This site on a stress-response A/B barrel domain-containing protein from Sphingomonadaceae poses a mixed chemical problem. Small side chains on a helix and a few nonpolar patches lie among long, charged arginines and glutamates, next to a strand with polar backbone groups. The binder that has to accommodate them all is a nanobody (VHH). All structures and outcomes here are computed estimates of interface quality, and none has been checked by experiment.

Target sequence: MAVVAALGSSIIAGRAIAAGSGGRKQMVHHVFFWMKTPGRWTDVDKLIAGLETLRAIPEIRELRIGVPADTENRSVVDGSYGVSELMVFDTVEDQRRYQDHPIHKRFVESCGELWDRVVVYDSIDV

Starting nanobody: EVQLQASGGGLVQPGGSLRLSCAASGIILSDYAVSWYRQAPGKQREVVATISRVDFLYYQDSVEGRFTISRDMAKNTVYLQMNSLKPEDTAVYFCNALNNSGGKLSYWGQGTQVTVSS

Predicted structure:
């Protein structure tokens, strides 16, 4: 619902008082992984399983794990990644706590050798 | 109504064993990541062990090799087998079931006390 973010642009002092509801602007942490060995399905499966372990981290409001969708090939569509991760956090601070969480550290230790390149897009709701 | 029932705590000597149970009603635990947390007096609650929806396991370093988390799908229950218990393991233990595939669903069990002392 677009109106859910109606606590929108903030005059910080006034908004903090008026917005006791929890209509904070959320953030999206969107990560794309390029595999060291593209086409090796077992590595993709391992990375997906590793990403599933992150669901236990309480700061994460939503986690979607994907692979490139079979959409029309256009110059603006970069389908060259192997796995994608989309997370929603209530705040930037929650994203930072996620980064420091021991489950996340274990994920990086366990799966970090599976990818060659990572690109991250962090965005805040308007 | 969703309920998680944590049980199996007690008083044991150092080196002893306990098995904690987290039984669920109102949800199917295999659809959730299930974690055991513990909270010692004056300390923050910390994650001890997790079993993911795909049965990937996480253990805190201090318990790895001594604790084992597992599922029994038929009983809709997750267990924490705690072996070689130390006084440092003394805490209230809680289970949590979490699913965030389409927005966060999080359920907590009541705590069960584990006390390791001679």
């Amino acid at each position: 619902m677009a109106v859910v973010a109606a606590l929108g642009s903030s005059i910080i002092a006034g908004r903090a008082i008026a917005a006791g509801s929890g209509g904070r602007k959320q953030m999206v942490h969107h990560v794309f992984f390029w595999m060291k060995t593209p086409g090796r399905w077992t590595d993709v499966d391992k990375l997906i399983a590793g990403l599933e372990t992150l669901r236990a981290i309480p700061e994460i409001r939503e986690l979607r794990i994907g692979v490139p969708a079979d959409t029309e090939n256009r110059s603006v569509v970069d389908g060259s990644y192997g796995v994608s991760e989309l997370m929603v956090f209530d705040t930037v601070e929650d994203q930072r706590r996620y980064q420091d969480h021991p489950i996340h550290k274990r994920f990086v230790e366990s799966c970090g050798e599976l990818w060659d390149r990572v690109v991250v897009y962090d965005s805040i709701d308007v | 109504e969703v309920q998680l029932q944590a049980s199996g705590g007690g008083l044991v000597q150092p080196g002893g064993s306990l098995r904690l149970s987290c039984a669920a009603s109102g949800i199917i635990l295999s659809d959730y990541a299930v974690s055991w947390y513990r909270q010692a007096p004056g300390k923050q609650r910390e994650v001890v062990a997790t079993i993911s929806r795909v049965d990937f396991l996480y253990y805190q370093d201090s318990v790895e090799g001594r604790f084992t988390i597992s599922r029994d799908m038929a009983k809709n229950t997750v267990y924490l087998q705690m072996n070689s218990l130390k006084p440092e393991d003394t805490a209230v233990y809680f289970c949590n079931a979490l699913n965030n595939s389409g927005g966060k669903l999080s359920y907590w069990g009541q705590g069960t006390q584990v006390t390791v002392s001679s």

Residues are numbered sequentially along each chain, not by an antibody scheme. Each mutant is made from the incumbent, the best design so far, and compared with it. Edits are carried forward only where stated.

Changing Ser52 to His in the binder's CDR2 is predicted to impair binding severely. The serine rests against target Thr53, whereas the histidine mutant has no reliable modelled placement. A ring may be too bulky this close to the helix.

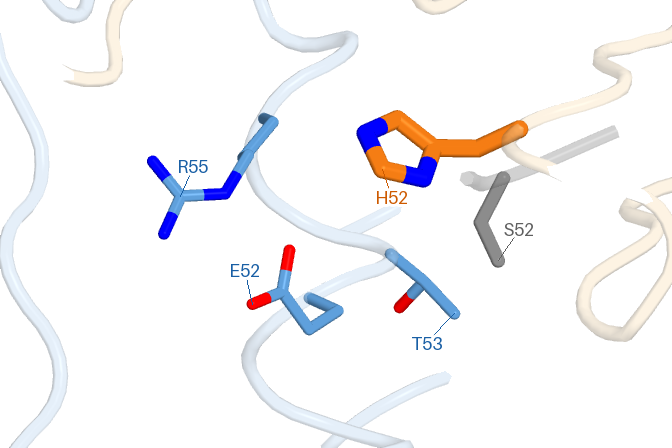
Binder Ser52 to His, with the old side chain in gray, the new in orange, and target Glu52, Thr53 and Arg55 in blue. In every panel, a dashed line is a polar contact in that particular model; only those that persist from model to model count as bonds in the text.

With Lys104 to Val in CDR3, the nanobody comes out far behind in the prediction. The lysine lies against target Pro58 and Arg61 and hydrogen bonds to the Pro58 backbone, while its own backbone pairs with that of Arg61. No dependable complex emerges with valine, which plausibly lacks the reach and polar tip for this job.

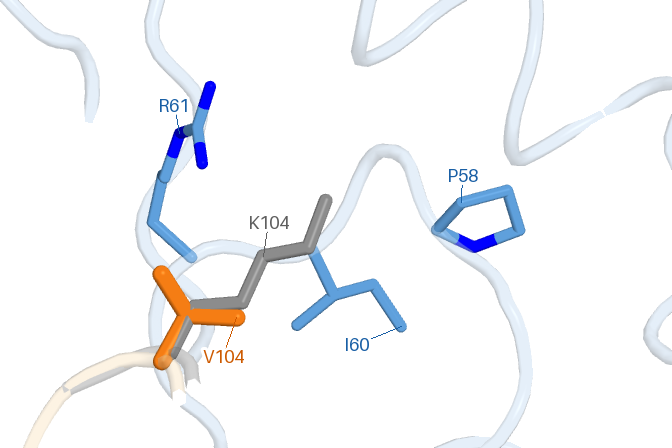
Binder Lys104 to Val, overlaid on the earlier pose beside target Pro58, Ile60 and Arg61.

Editing Gly102 to Phe in CDR3 leaves predicted binding about the same. The glycine only grazes target Glu62. The new ring settles on target Arg64, but binder Leu98 loses its packing on target Ala56, so gain and loss may cancel.

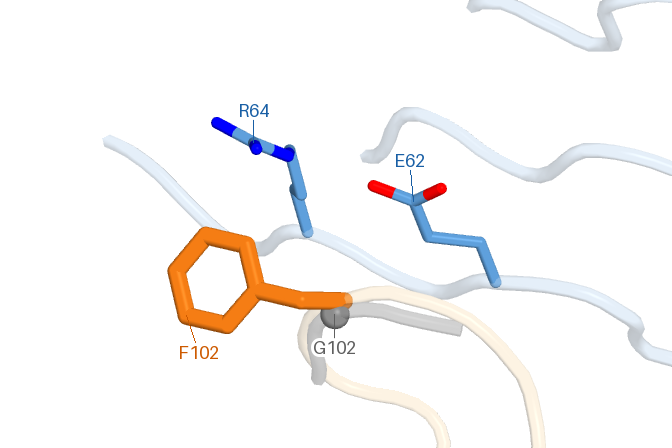
Binder Gly102 to Phe, with target Glu62 and Arg64.

The binder's Lys104 to Thr mutant underperforms in silico. Its position is uncertain, so nothing can be said to replace the lysine's contacts with target Pro58 and Arg61. Threonine is polar but, like valine, short and branched, which suggests that length or shape matters here.

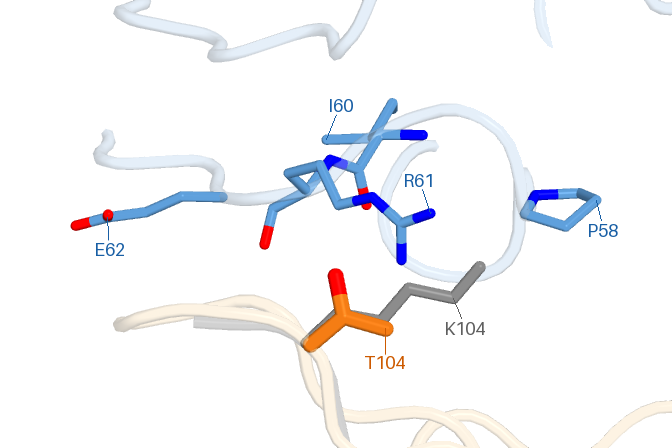
Binder Lys104 to Thr, overlaid on the earlier pose near target Pro58, Arg61 and Glu62.

Asn100 to Phe in CDR3 is predicted to impair binding greatly. The asparagine packs against target Arg55, hydrogen bonds to both its side chain and its backbone, and pairs backbone to backbone with target Leu63. The mutant cannot be placed with confidence, probably because a phenyl ring offers none of the amide's hydrogen bonds.

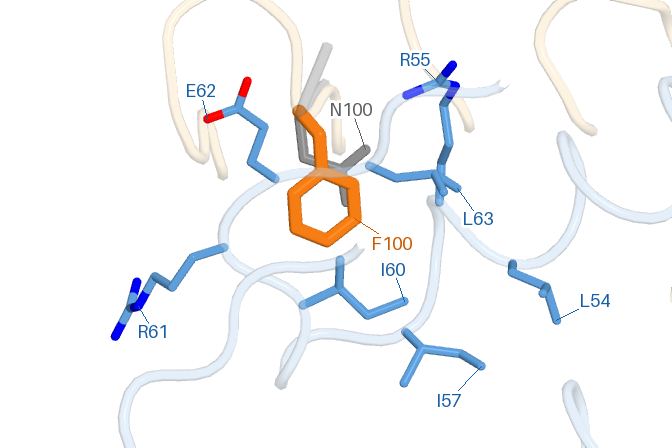
Binder Asn100 to Phe, overlaid on the earlier pose among target Arg55, Ile60 and Leu63.

Leu98 to Arg, also in CDR3, underperforms by a wide margin in silico. Leucine sits against target Arg55 and Ala56, and no trustworthy arrangement is found with arginine. A longer, positive side chain likely suits neither the space nor the neighbouring target arginine.

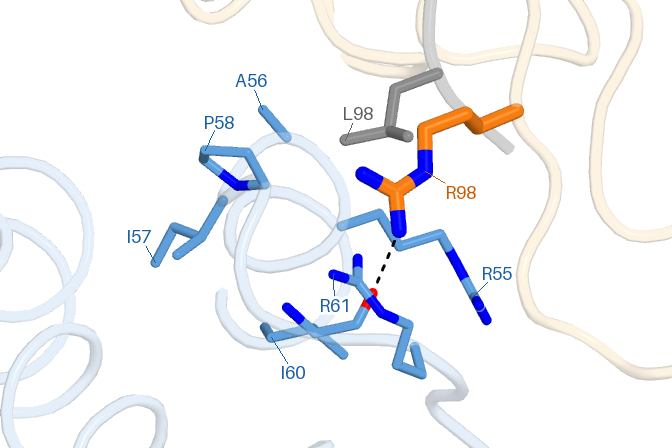
Binder Leu98 to Arg, with target Arg55, Ala56, Pro58 and Arg61.

The CDR3 pair Leu98 to Trp and Gly103 to His comes out far behind in the prediction. In the incumbent, the leucine meets target Arg55 and Ala56, while the glycine just brushes target Arg61 and Glu62. The mutant's binding mode is unresolved. Both edits add bulk, and either could be responsible.

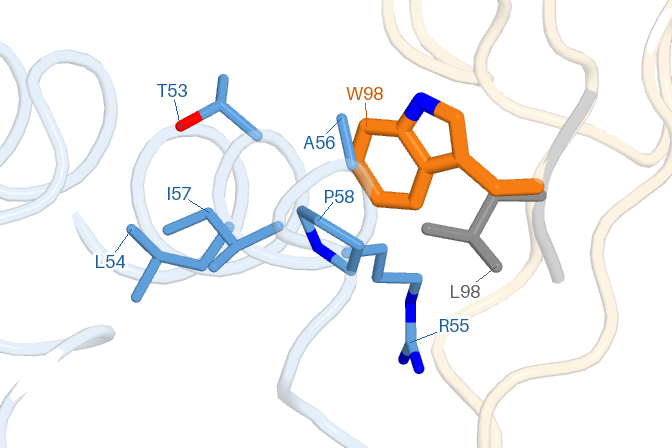
Binder Leu98 to Trp, overlaid on the earlier pose by target Arg55, Ala56 and Pro58.

Together, Gly103 to Trp and Lys104 to Glu in the binder are predicted to impair binding sharply. The glycine has little contact to lose, but the lysine engages target Pro58 and Arg61, and the mutant has no convincing fit. Glutamate cannot donate the lysine's hydrogen bond, and tryptophan may restrict the loop, though the two effects cannot be separated.

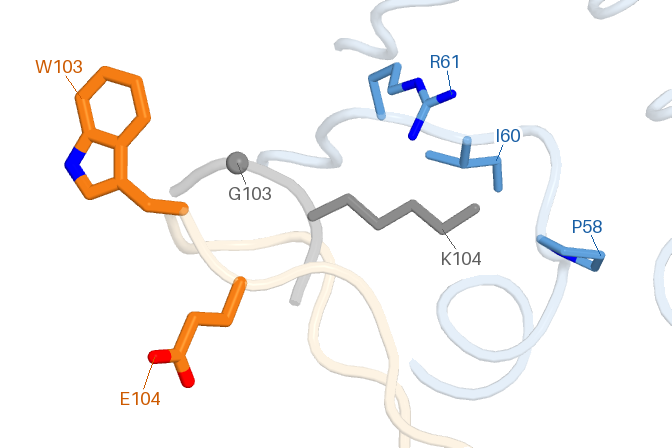
Binder Gly103 to Trp and Lys104 to Glu, overlaid on the earlier pose with target Pro58, Ile60 and Arg61.

Ser101 to Asp in CDR3 outperforms the incumbent in silico. The serine's hydrogen bond to target Arg55 becomes a salt bridge. This charge pairing seems to outweigh the loss of packing between binder Leu98 and target Ala56. The mutant becomes the incumbent.

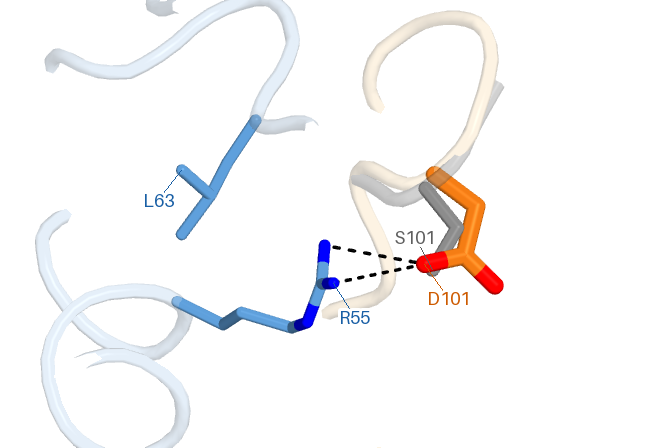
Binder Ser101 to Asp, with target Arg55 and Leu63.

On that background, binder Leu98 to Ile is predicted to improve binding greatly. The leucine now only skims the target from Arg55 to Pro58, whereas isoleucine packs against Ala56. Branching nearer the backbone may put nonpolar surface where this small residue can meet it, without the length of arginine or tryptophan. Ile98 joins Asp101 in the incumbent.

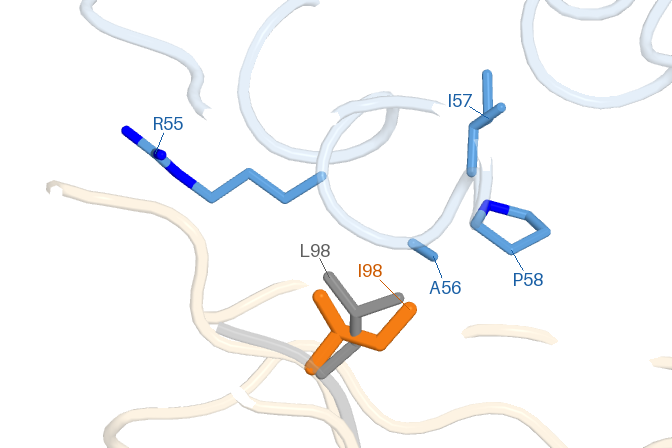
Binder Leu98 to Ile, with target Arg55, Ala56, Ile57 and Pro58.

Binder Asn100 to Glu falls far behind in the prediction. The asparagine holds target Arg55 and Leu63 as before and here also leans on Glu62, while the mutant lacks a credible placement. An acid might seem to suit Arg55, but glutamate is longer and, like phenylalanine, has no side-chain donor for a backbone carbonyl. Hydrogen-bond geometry appears to count for more than charge.

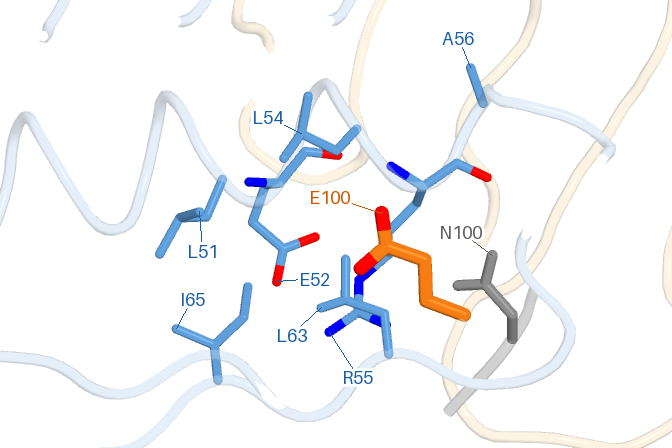
Binder Asn100 to Glu, overlaid on the earlier pose near target Glu52, Arg55 and Leu63.

Combining Tyr59 to Phe in CDR2 with Asp101 to Tyr in CDR3 is predicted to impair binding. Position 59 keeps its backbone hydrogen bond to target Arg106. Position 101 trades the salt bridge with target Arg55 for packing on target Arg64, and binder Arg53 stops packing against Arg55. These changes point toward position 101, but neither edit is tested alone.

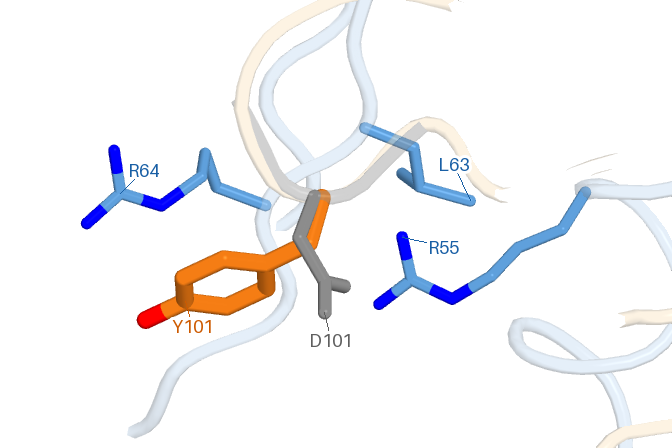
Binder Asp101 to Tyr, with target Arg55, Leu63 and Arg64.

A mutant carrying Ser35 to Ala in CDR1 and Val54 to Phe in CDR2 underperforms in silico. The serine's marginal contact with target Ala56 disappears, and where valine covers target Ala49 and Glu52, phenylalanine keeps only Glu52. Binder Val47 gains target Ile103 as binder Ser52 loses target Thr53. This hints at a shifted fit, which either edit might cause.

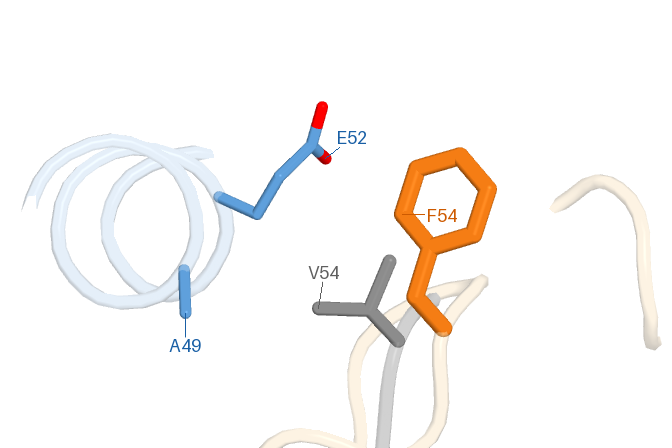
Binder Val54 to Phe, with target Ala49 and Glu52.

Phe56 to Tyr in CDR2, made with Asp101 to Thr in CDR3, comes out ahead in the prediction. Phenylalanine lies on target Ala49 and Thr53, and tyrosine retains only Ala49. Threonine gives up the salt bridge and makes just glancing contact with target Arg55 and Glu62 through Arg64. The contacts do not explain the gain, and neither edit can be credited alone. Both enter the incumbent, alongside Ile98.

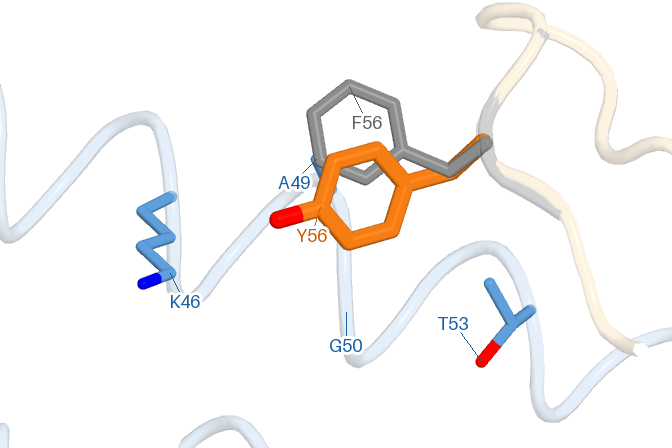
Binder Phe56 to Tyr, with target Lys46, Ala49, Gly50 and Thr53.

Binder Ser52 to Glu underperforms heavily in silico. The serine now nestles against the target's Glu52 and Thr53, and the mutant yields no reliable complex. Repulsion between the glutamates may contribute, but the earlier histidine result suggests a shared problem of size.

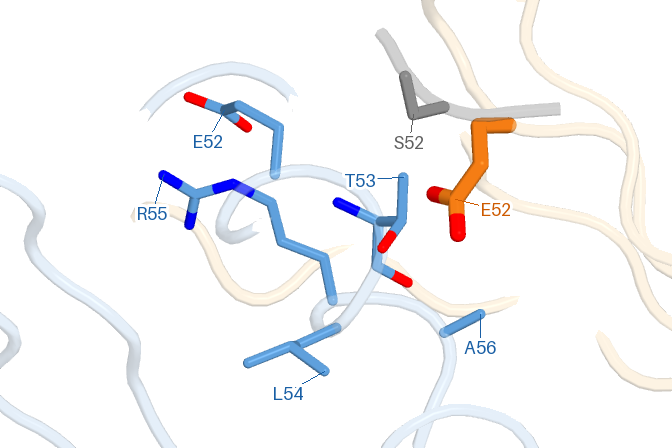
Binder Ser52 to Glu, with the target stretch from Glu52 to Ala56.

Ala33 to Leu in CDR1 and Asn100 to Leu in CDR3 are jointly predicted to impair binding severely. The alanine fits against target Arg55 and Ala56, and the asparagine bonds to target Arg55 and Leu63. How the mutant would sit is unclear. Losing the amide could be enough, given the other edits at position 100, so the effect of Leu33 is unknown.

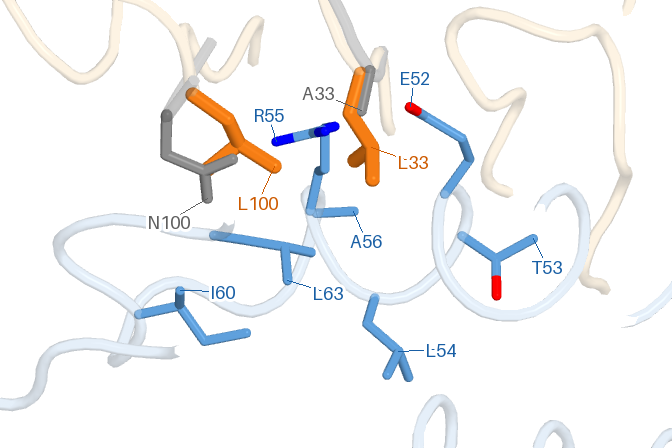
Binder Ala33 to Leu and Asn100 to Leu, overlaid on the earlier pose with target Arg55, Ala56 and Leu63.

Gly103 to Ser in CDR3 draws roughly level with the incumbent in the prediction. Either residue scarcely reaches target Arg61 and Glu62, so a small side chain seems tolerated. Elsewhere, binder Glu64 regains a salt bridge with target Arg106 that is also present in the starting design, with no clear benefit. The edit is not kept.

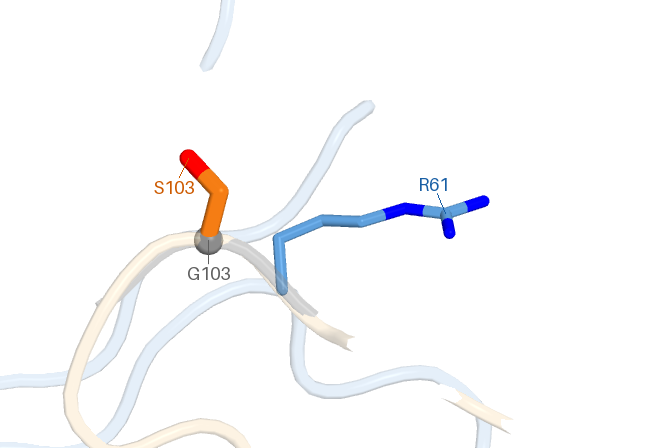
Binder Gly103 to Ser, with target Arg61.

The best design overall differs from the start by Phe56 to Tyr, Leu98 to Ile and Ser101 to Thr. It far outperforms the starting nanobody in silico, and its interface is modelled with confidence.

Final nanobody: EVQLQASGGGLVQPGGSLRLSCAASGIILSDYAVSWYRQAPGKQREVVATISRVDYLYYQDSVEGRFTISRDMAKNTVYLQMNSLKPEDTAVYFCNAINNTGGKLSYWGQGTQVTVSS

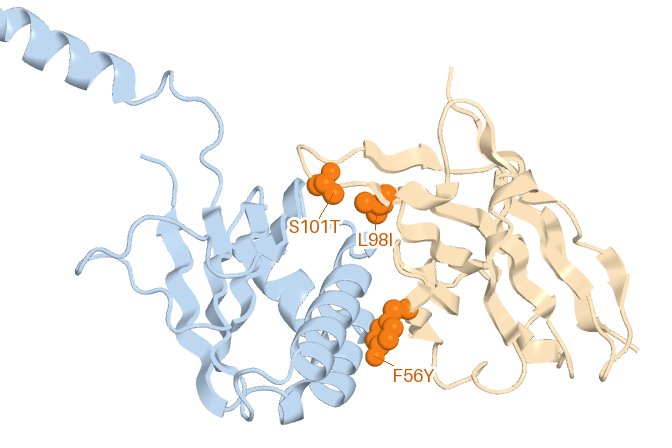
The final complex, with the target in pale blue, the binder in pale orange and side chains that differ from the start as orange spheres.

For this target, the predictions favor a CDR3 that satisfies the target's backbone groups. Binder position 100 calls for asparagine, which engages target Arg55 and Leu63, and position 104 for a long, hydrogen-bonding lysine at target Pro58 and Arg61. At binder position 98, a compact, nonpolar isoleucine against target Ala56 gives the largest predicted gain. Position 101 is more permissive: aspartate helps, yet its salt bridge is dispensable when threonine arrives together with Tyr56.

Along the helices, the favored binder keeps a small Ser52 against target Glu52 and Thr53, Ala33 against target Arg55 and Ala56, and Val54 and an aromatic residue 56 over target Ala49. Further modelled support, not probed by edits, comes from binder Tyr58 on target Pro102, Ile103 and Arg106, and from the salt bridges of binder Arg53 to target Glu52 and binder Asp61 to target Arg106. In the binder, the predictions argue against larger side chains at 52, long or bulky ones at 98, short branched ones at 104, and replacing the amide at 100.